The target is an SDR family NAD(P)-dependent oxidoreductase from uncultured Microbacterium sp.

Target sequence: MTERFSDHTILITGAGSGLGLGRASAIRLASEGAALSLVDVSEEGLAATADAVREIAPDAKLLTIVADGSSDDDTQRYVDETVSTFGRLDGFFNNAGIEGRHPNPGGPPSFLPRA

Starting minibinder: MRVFRVRASDGSELLAVIYPSNLSREEIKEAVKNAVEESRRLRGPVAVVFQDEIDESVYDLLRILLSNADDVEIEEV

The predicted pose of the binder on its target:
């Protein structure tokens, strides 16, 4: 049996959200053999994602890191921890922090496309 | 470095940046830092992949990251 991503280490931010793309991606990639670093501000959310991954892939290689995915200092730390733990980083999925940047309709001009 | 736009049928979008696999740890950190900044600017997710050959495994990874669905459009920018 060949696992498509068994030689891949993937780091996912925003991985502690139950309804986010991060958790869904983590489950799918682990089911195909990937080693995962899961990053989120919520320790509880990360534990829930790790549990969900273990239900599908009991032998998955997981590292959970409580960190702010948008912080420059935290970015250095979670990359360092990932490479130190797994020896490589093959993919990085930045899913965190984008929900906290919603434009304020009455605030400063937005750079987001209106249409 | 090569850049791709991935679009799912529900309108969600992912920007992917592909680097060679031989980057040093410091270069990897810089790539990740740049992706975080770009994600903030675009208000959307950004993926980084470190792989020399852009083959079907890269495309499969990008499909999984965005919608975990077969129905995506991938376009090099």
């Amino acid at each position: 049996m060949t696992e498509r991503f068994s030689d891949h280490t993937i780091l996912i931010t925003g991985a502690g959200s139950g309804l986010g793309l991060g958790r869904a991606s983590a489950i799918r990639l682990a089911s195909e053999g990937a080693a995962l670093s899961l990053v989120d501000v919520s320790e509880e959310g990360l534990a829930a994602t790790a549990d969900a991954v273990r239900e599908i892939a009991p032998d998955a290689k997981l590292l959970t890191i409580v960190a702010d995915g948008s912080s420059d200092d935290d970015t250095q730390r979670y990359v360092d921890e990932t490479v130190s733990t797994f020896g490589r980083l093959d993919g990085f999925f930045n899913n965190a922090g984008i929900e906290g940047r919603h434009p304020n309709p009455g605030g400063p001009p937005s750079f987001l496309p209106r249409a | 470095m090569r850049v791709f736009r991935v679009r799912a049928s529900d309108g969600s979008e992912l920007l992917a940046v592909i680097y060679p696999s031989n980057l040093s740890r410091e270069e990897i950190k810089e790539a990740v830092k740049n992706a975080v900044e770009e994600s903030r600017r675009l208000r959307g997710p950004v993926a980084v992949v470190f792989q020399d050959e852009i083959d079907e495994s890269v495309y499969d990874l990008l499909r999984i990251l965005l919608s975990n669905a077969d129905d995506v459009e991938i376009e090099e920018v």

Every structure and outcome here is a prediction, and nothing rests on measured binding.

## Variant 1

What does V32I do in the binder's first helix? It is predicted to leave binding about the same. Isoleucine touches target T75, V79 and F92, just as valine does, so the extra carbon finds no new partner. The starting design remains the running best.

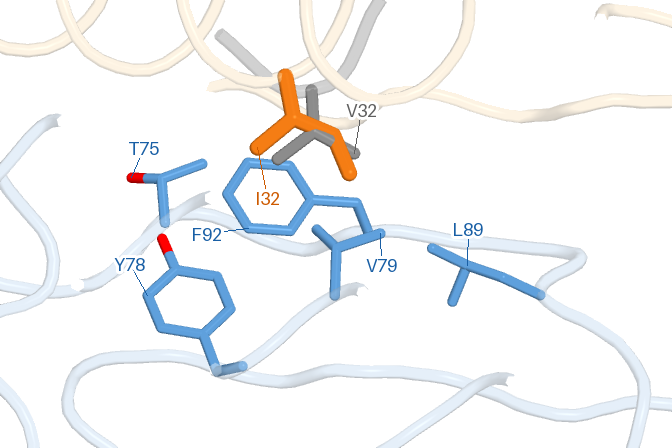
V32I is shown near target T75, V79 and F92, with the old side chain gray, the new one orange and target residues blue. In every panel, a dashed line is a polar contact in that particular model; the discussion ignores those that don't recur across predictions.

## Variant 2

How does L65F fare in the second helix? It is predicted to stabilize the complex and becomes the running best. Leucine rests against target F93, while phenylalanine also reaches I10 and L29, suggesting that the ring fills this hydrophobic patch better. Nearby, binder I64 gains packing against target S25, and binder L61 loses target L29.

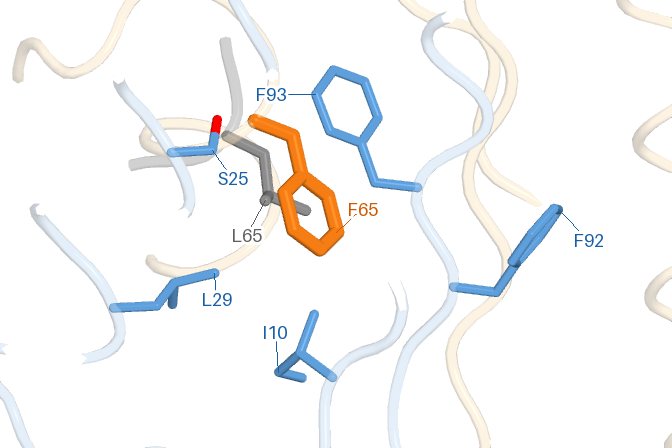
L65F is shown with target I10, L29 and F93.

## Variant 3

What follows from E13I+R25L+R40K+V49I? Expected affinity hardly moves, and the changes are dropped. Binder L25 loses arginine's salt bridge to target D80 but still touches V83. Binder K40 keeps a hydrogen bond to the backbone of target S70 and adds packing there. The strand positions, 13 and 49, make little contact either way.

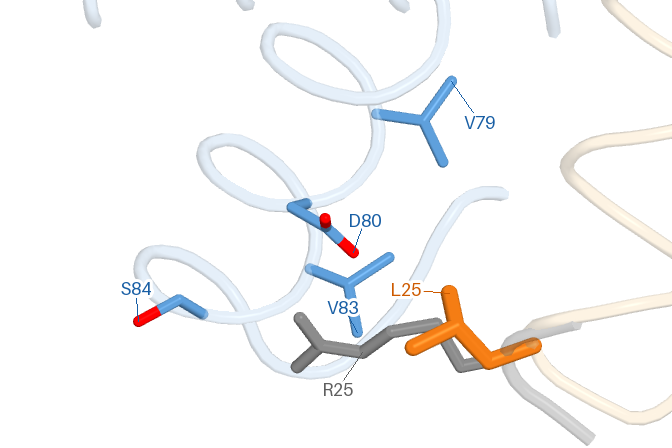
R25L is shown with target D80 and V83.

## Variant 4

Does S39G, in the first helix, matter? It is computed to be neutral, so serine stays. Glycine gives up the hydrogen bond to target N94, which suggests that this bond contributes little overall.

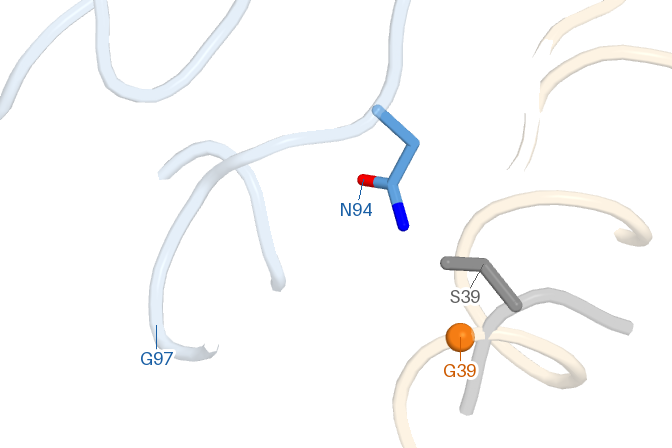
S39G is shown with target N94 and G97.

## Variant 5

What happens when I28K adds a charge to the same helix? Predicted binding is much as before, and the running best stands. Isoleucine only grazes target V79 and L89, whereas lysine donates a hydrogen bond to the L89 backbone. Any gain may be offset as binder L61 loses contact with target I10.

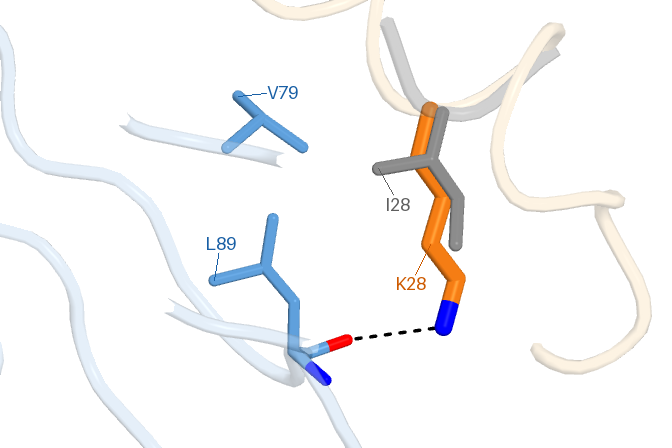
I28K is shown with target V79 and L89.

## Variant 6

And when E37A removes a charge from that helix? Affinity is expected to hold steady, and E37 is retained. Alanine removes a negative charge close to target D72 but makes no lasting contact, so the repulsion is probably mild.

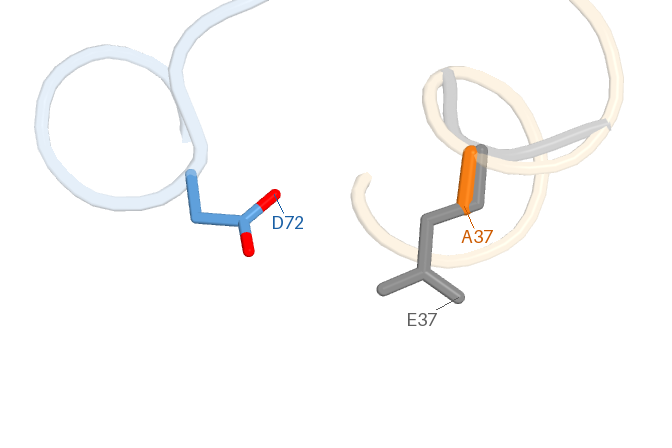
E37A is shown with target D72.

## Variant 7

How does E13T+R40K+Q51A+N68G compare? The complex is predicted to be about as stable, and the set is not kept. Binder loop residue 68 loses its hydrogen bond and packing with target R28, and strand residue 51 stops brushing target H8. Binder K40 again bonds to and rests on target S70, while position 13 stays out of contact. The lost contacts may be minor or compensated.

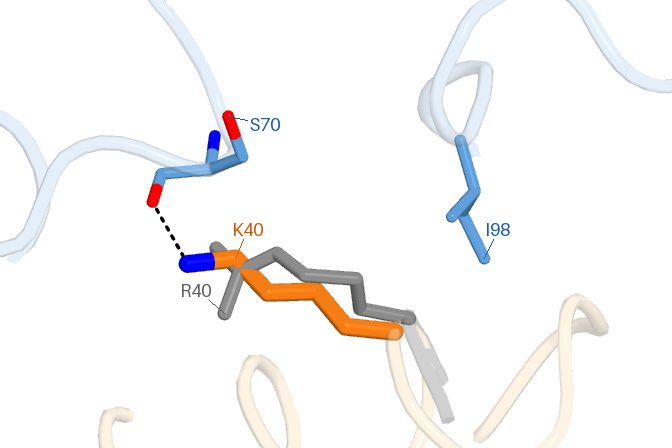
R40K is shown with target S70 and I98.

## Variant 8

What is the effect of E37M+R40N+L42V+F65Y? It is predicted to impair binding and is discarded. Binder Y65 keeps target F93 but leaves I10 and L29, forming a hydrogen bond to the N94 backbone. The pose shifts: binder L14 loses target F93, and binder L61 trades target I10 for F93.

Binder N40 preserves the bond to target S70, while M37 and V42 have no stable partners. A polar hydroxyl in a hydrophobic patch is a plausible cause, though F65Y is not tested alone.

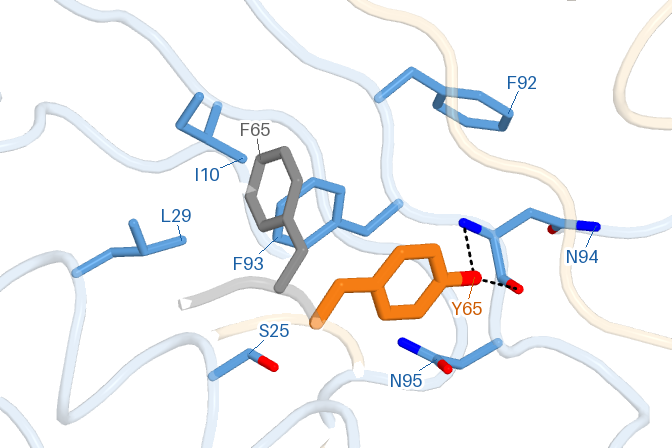
F65Y is shown with target I10, L29, F93 and N94.

## Variant 9

Does E13Q, on the second strand, make a difference? No appreciable effect on binding is predicted, and E13 stays. Neither the acid nor its neutral amide makes lasting contact with the target.

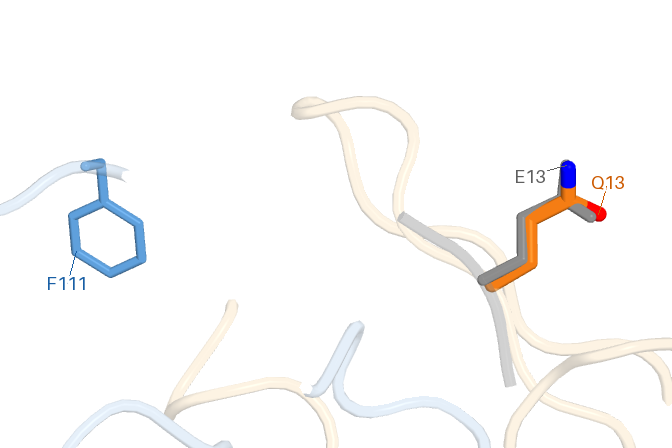
E13Q is shown with target F111.

## Variant 10

What about R40H in the first helix? It is computed to be neither favorable nor unfavorable, so arginine remains. Histidine replaces the hydrogen bond to the backbone of target S70 with packing against that residue, apparently an even trade.

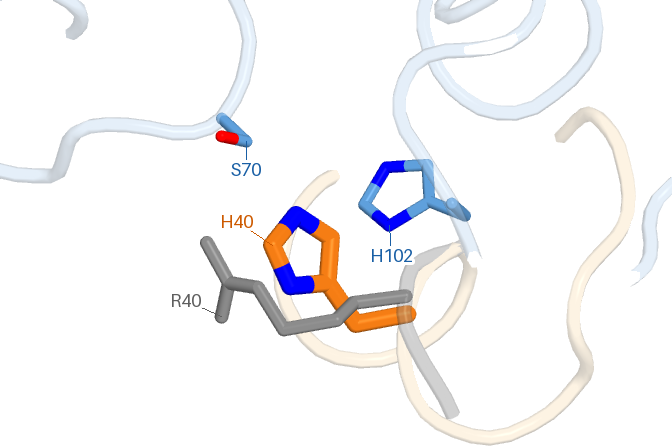
R40H is shown with target S70 and H102.

## Variant 11

Where does R40L+R41N+L42A+F50E lead? It is expected to reduce affinity sharply and is rejected. On the binder's third strand, F50 lies against target L89 and D90. Glutamate keeps the backbone hydrogen bond with D90 but loses that packing.

Binder L40 exchanges its hydrogen bond to target S70 for packing, as H40 does without predicted cost, and positions 41 and 42 remain off the interface. This points to F50E, which puts an acid where a hydrophobic ring sits, although the variant does not isolate it.

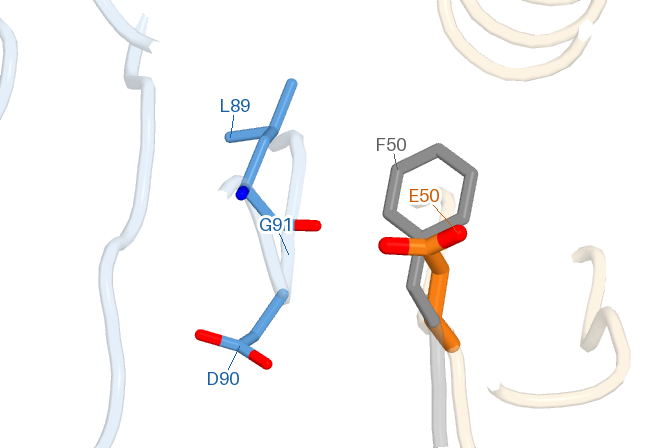
F50E is shown with target L89, D90 and G91.

## Variant 12

How does the complex respond to R5K+A35F+R43Y+V46F? The set is predicted to destabilize it and is not carried forward. Binder F46 keeps its backbone bond with target N94 and adds packing on F92 and N94. However, binder position 35 loses target F92, and binder S39 loses its bond to N94. Positions 5 and 43 have little contact before or after. The new rings may crowd this region, but their effects cannot be separated.

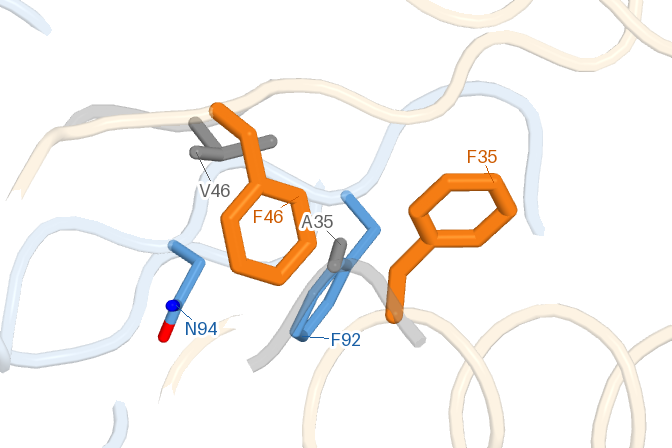
A35F+V46F is shown with target F92 and N94.

## Variant 13

What does S12I do on the second strand? Expected affinity is essentially unchanged, and serine stays. A glancing contact with target P113 gives way to an equally faint one with L21. Binder L61 regains target L29, without evident benefit.

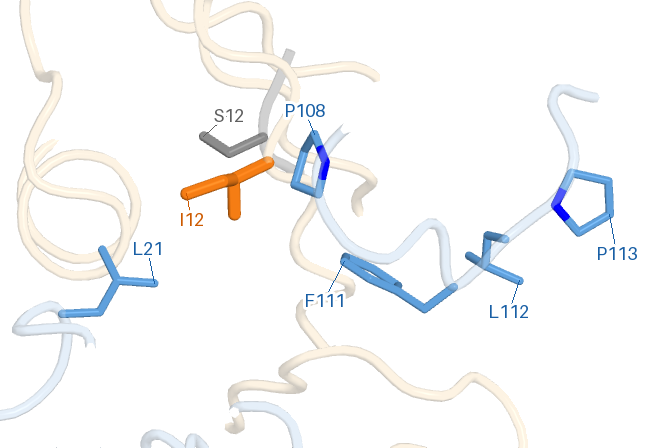
S12I is shown with target L21 and P113.

## Variant 14

How does A47P play out on the third strand? It is computed to be roughly neutral and is not adopted. Like alanine, proline only skims the target. Its binder neighbor V46 loses backbone pairing with target N94 but forms another hydrogen bond to it, and binder P45 gains packing there. These rearrangements may balance out.

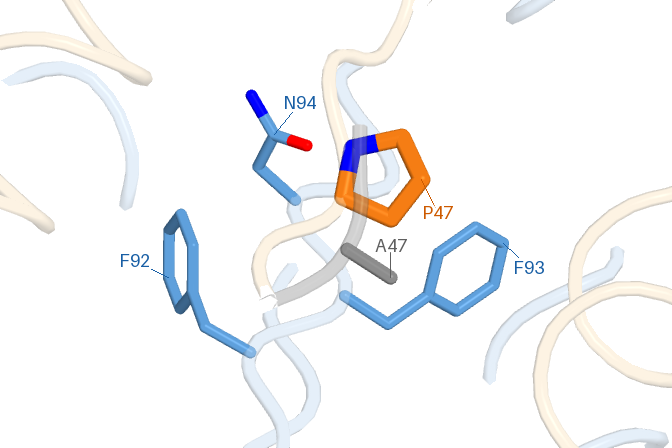
A47P is shown with target F92, F93 and N94.

## Variant 15

What comes of V46W, next door? It is computed to be unfavorable, so valine stays. The backbone bond with target N94 persists, and the large indole gains no steady packing. The contacts do not explain the decline, though a poor fit for bulky rings would agree with the variant containing V46F.

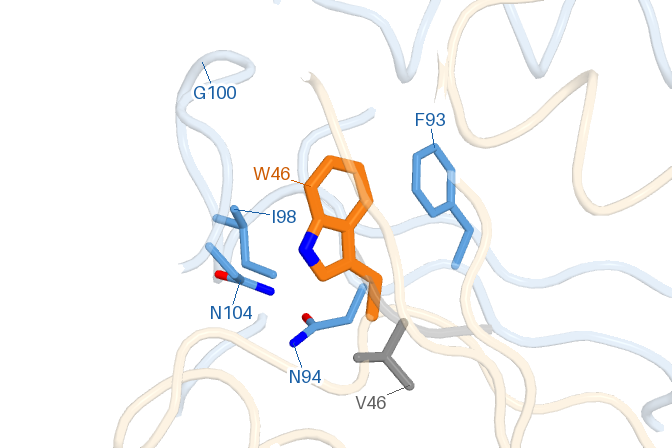
V46W is shown with target F93, N94 and I98.

## Variant 16

Does L61M, in the second helix, alter the picture? Binding is predicted to stay level, and leucine is kept. Both side chains nestle against target F5 and I10, as suits hydrophobic residues of similar size.

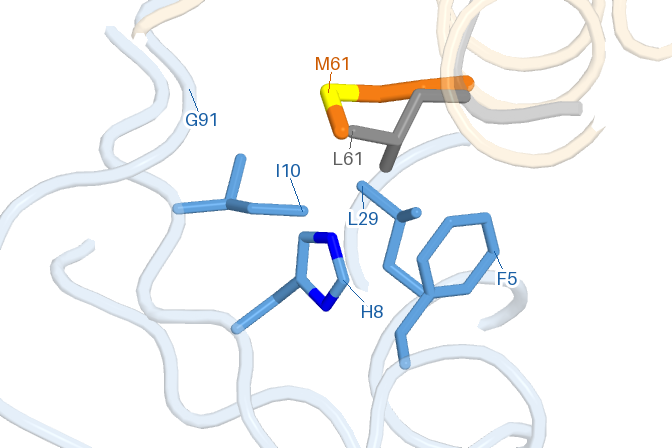
L61M is shown with target F5, I10 and L29.

## Variant 17

What results from D10S+R25L+S67G+V77L? It is expected to enhance affinity and becomes the running best. Binder L25 gives up the salt bridge to target D80 while keeping V83. In the binder's loops, G67 now brushes target L21, and positions 10 and 77 remain without stable contacts. Binder L61 regains target L29, while binder L14 loses target F93.

These contacts offer no clear explanation, and no single change can take the credit. R25L also appears in a set computed to be neutral.

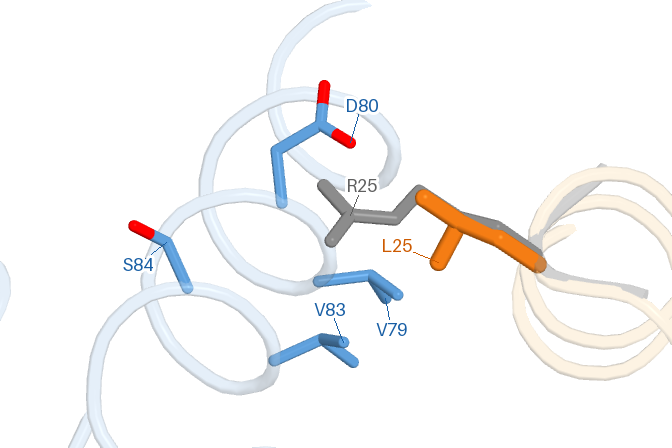
R25L is shown with target V79, D80 and V83.

## What the predictions favor

The best design overall carries D10S+R25L+L65F+S67G+V77L and is predicted to improve binding over the start.

Final sequence: MRVFRVRASSGSELLAVIYPSNLSLEEIKEAVKNAVEESRRLRGPVAVVFQDEIDESVYDLLRIFLGNADDVEIEEL

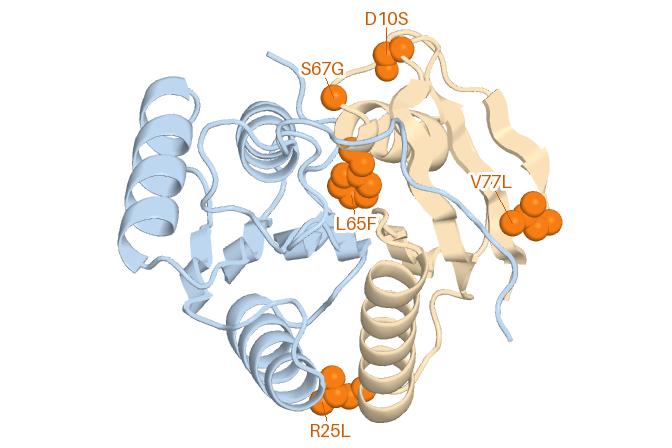
The final complex is shown with the target pale blue, the binder pale orange and side chains that differ from the start as orange spheres.

The predictions favor a binder strand paired with the target's backbone and supported by hydrophobic helix faces. Binder V46, V48 and F50 form backbone bonds with target N94, F92 and D90, respectively. In the first helix, compact nonpolar residues at 32, 35 and 36 cover target F92. In the second, L61, I64 and F65 together cover target F5, I10, L29 and F93. Phenylalanine at 65 is the only change computed to be favorable on its own, while isoleucine at 32 and methionine at 61 are tolerated.

Polar contacts at binder positions 25, 39, 40 and 68 appear more negotiable. The salt bridges from binder K29 to target D80 and from binder D60 to target R4 persist but are untested. The predictions favor keeping phenylalanine at 50 and 65 and avoiding a bulky ring at 46. With less certainty, since these changes come in sets, they also argue against glutamate at 50, tyrosine at 65 and phenylalanine at 35.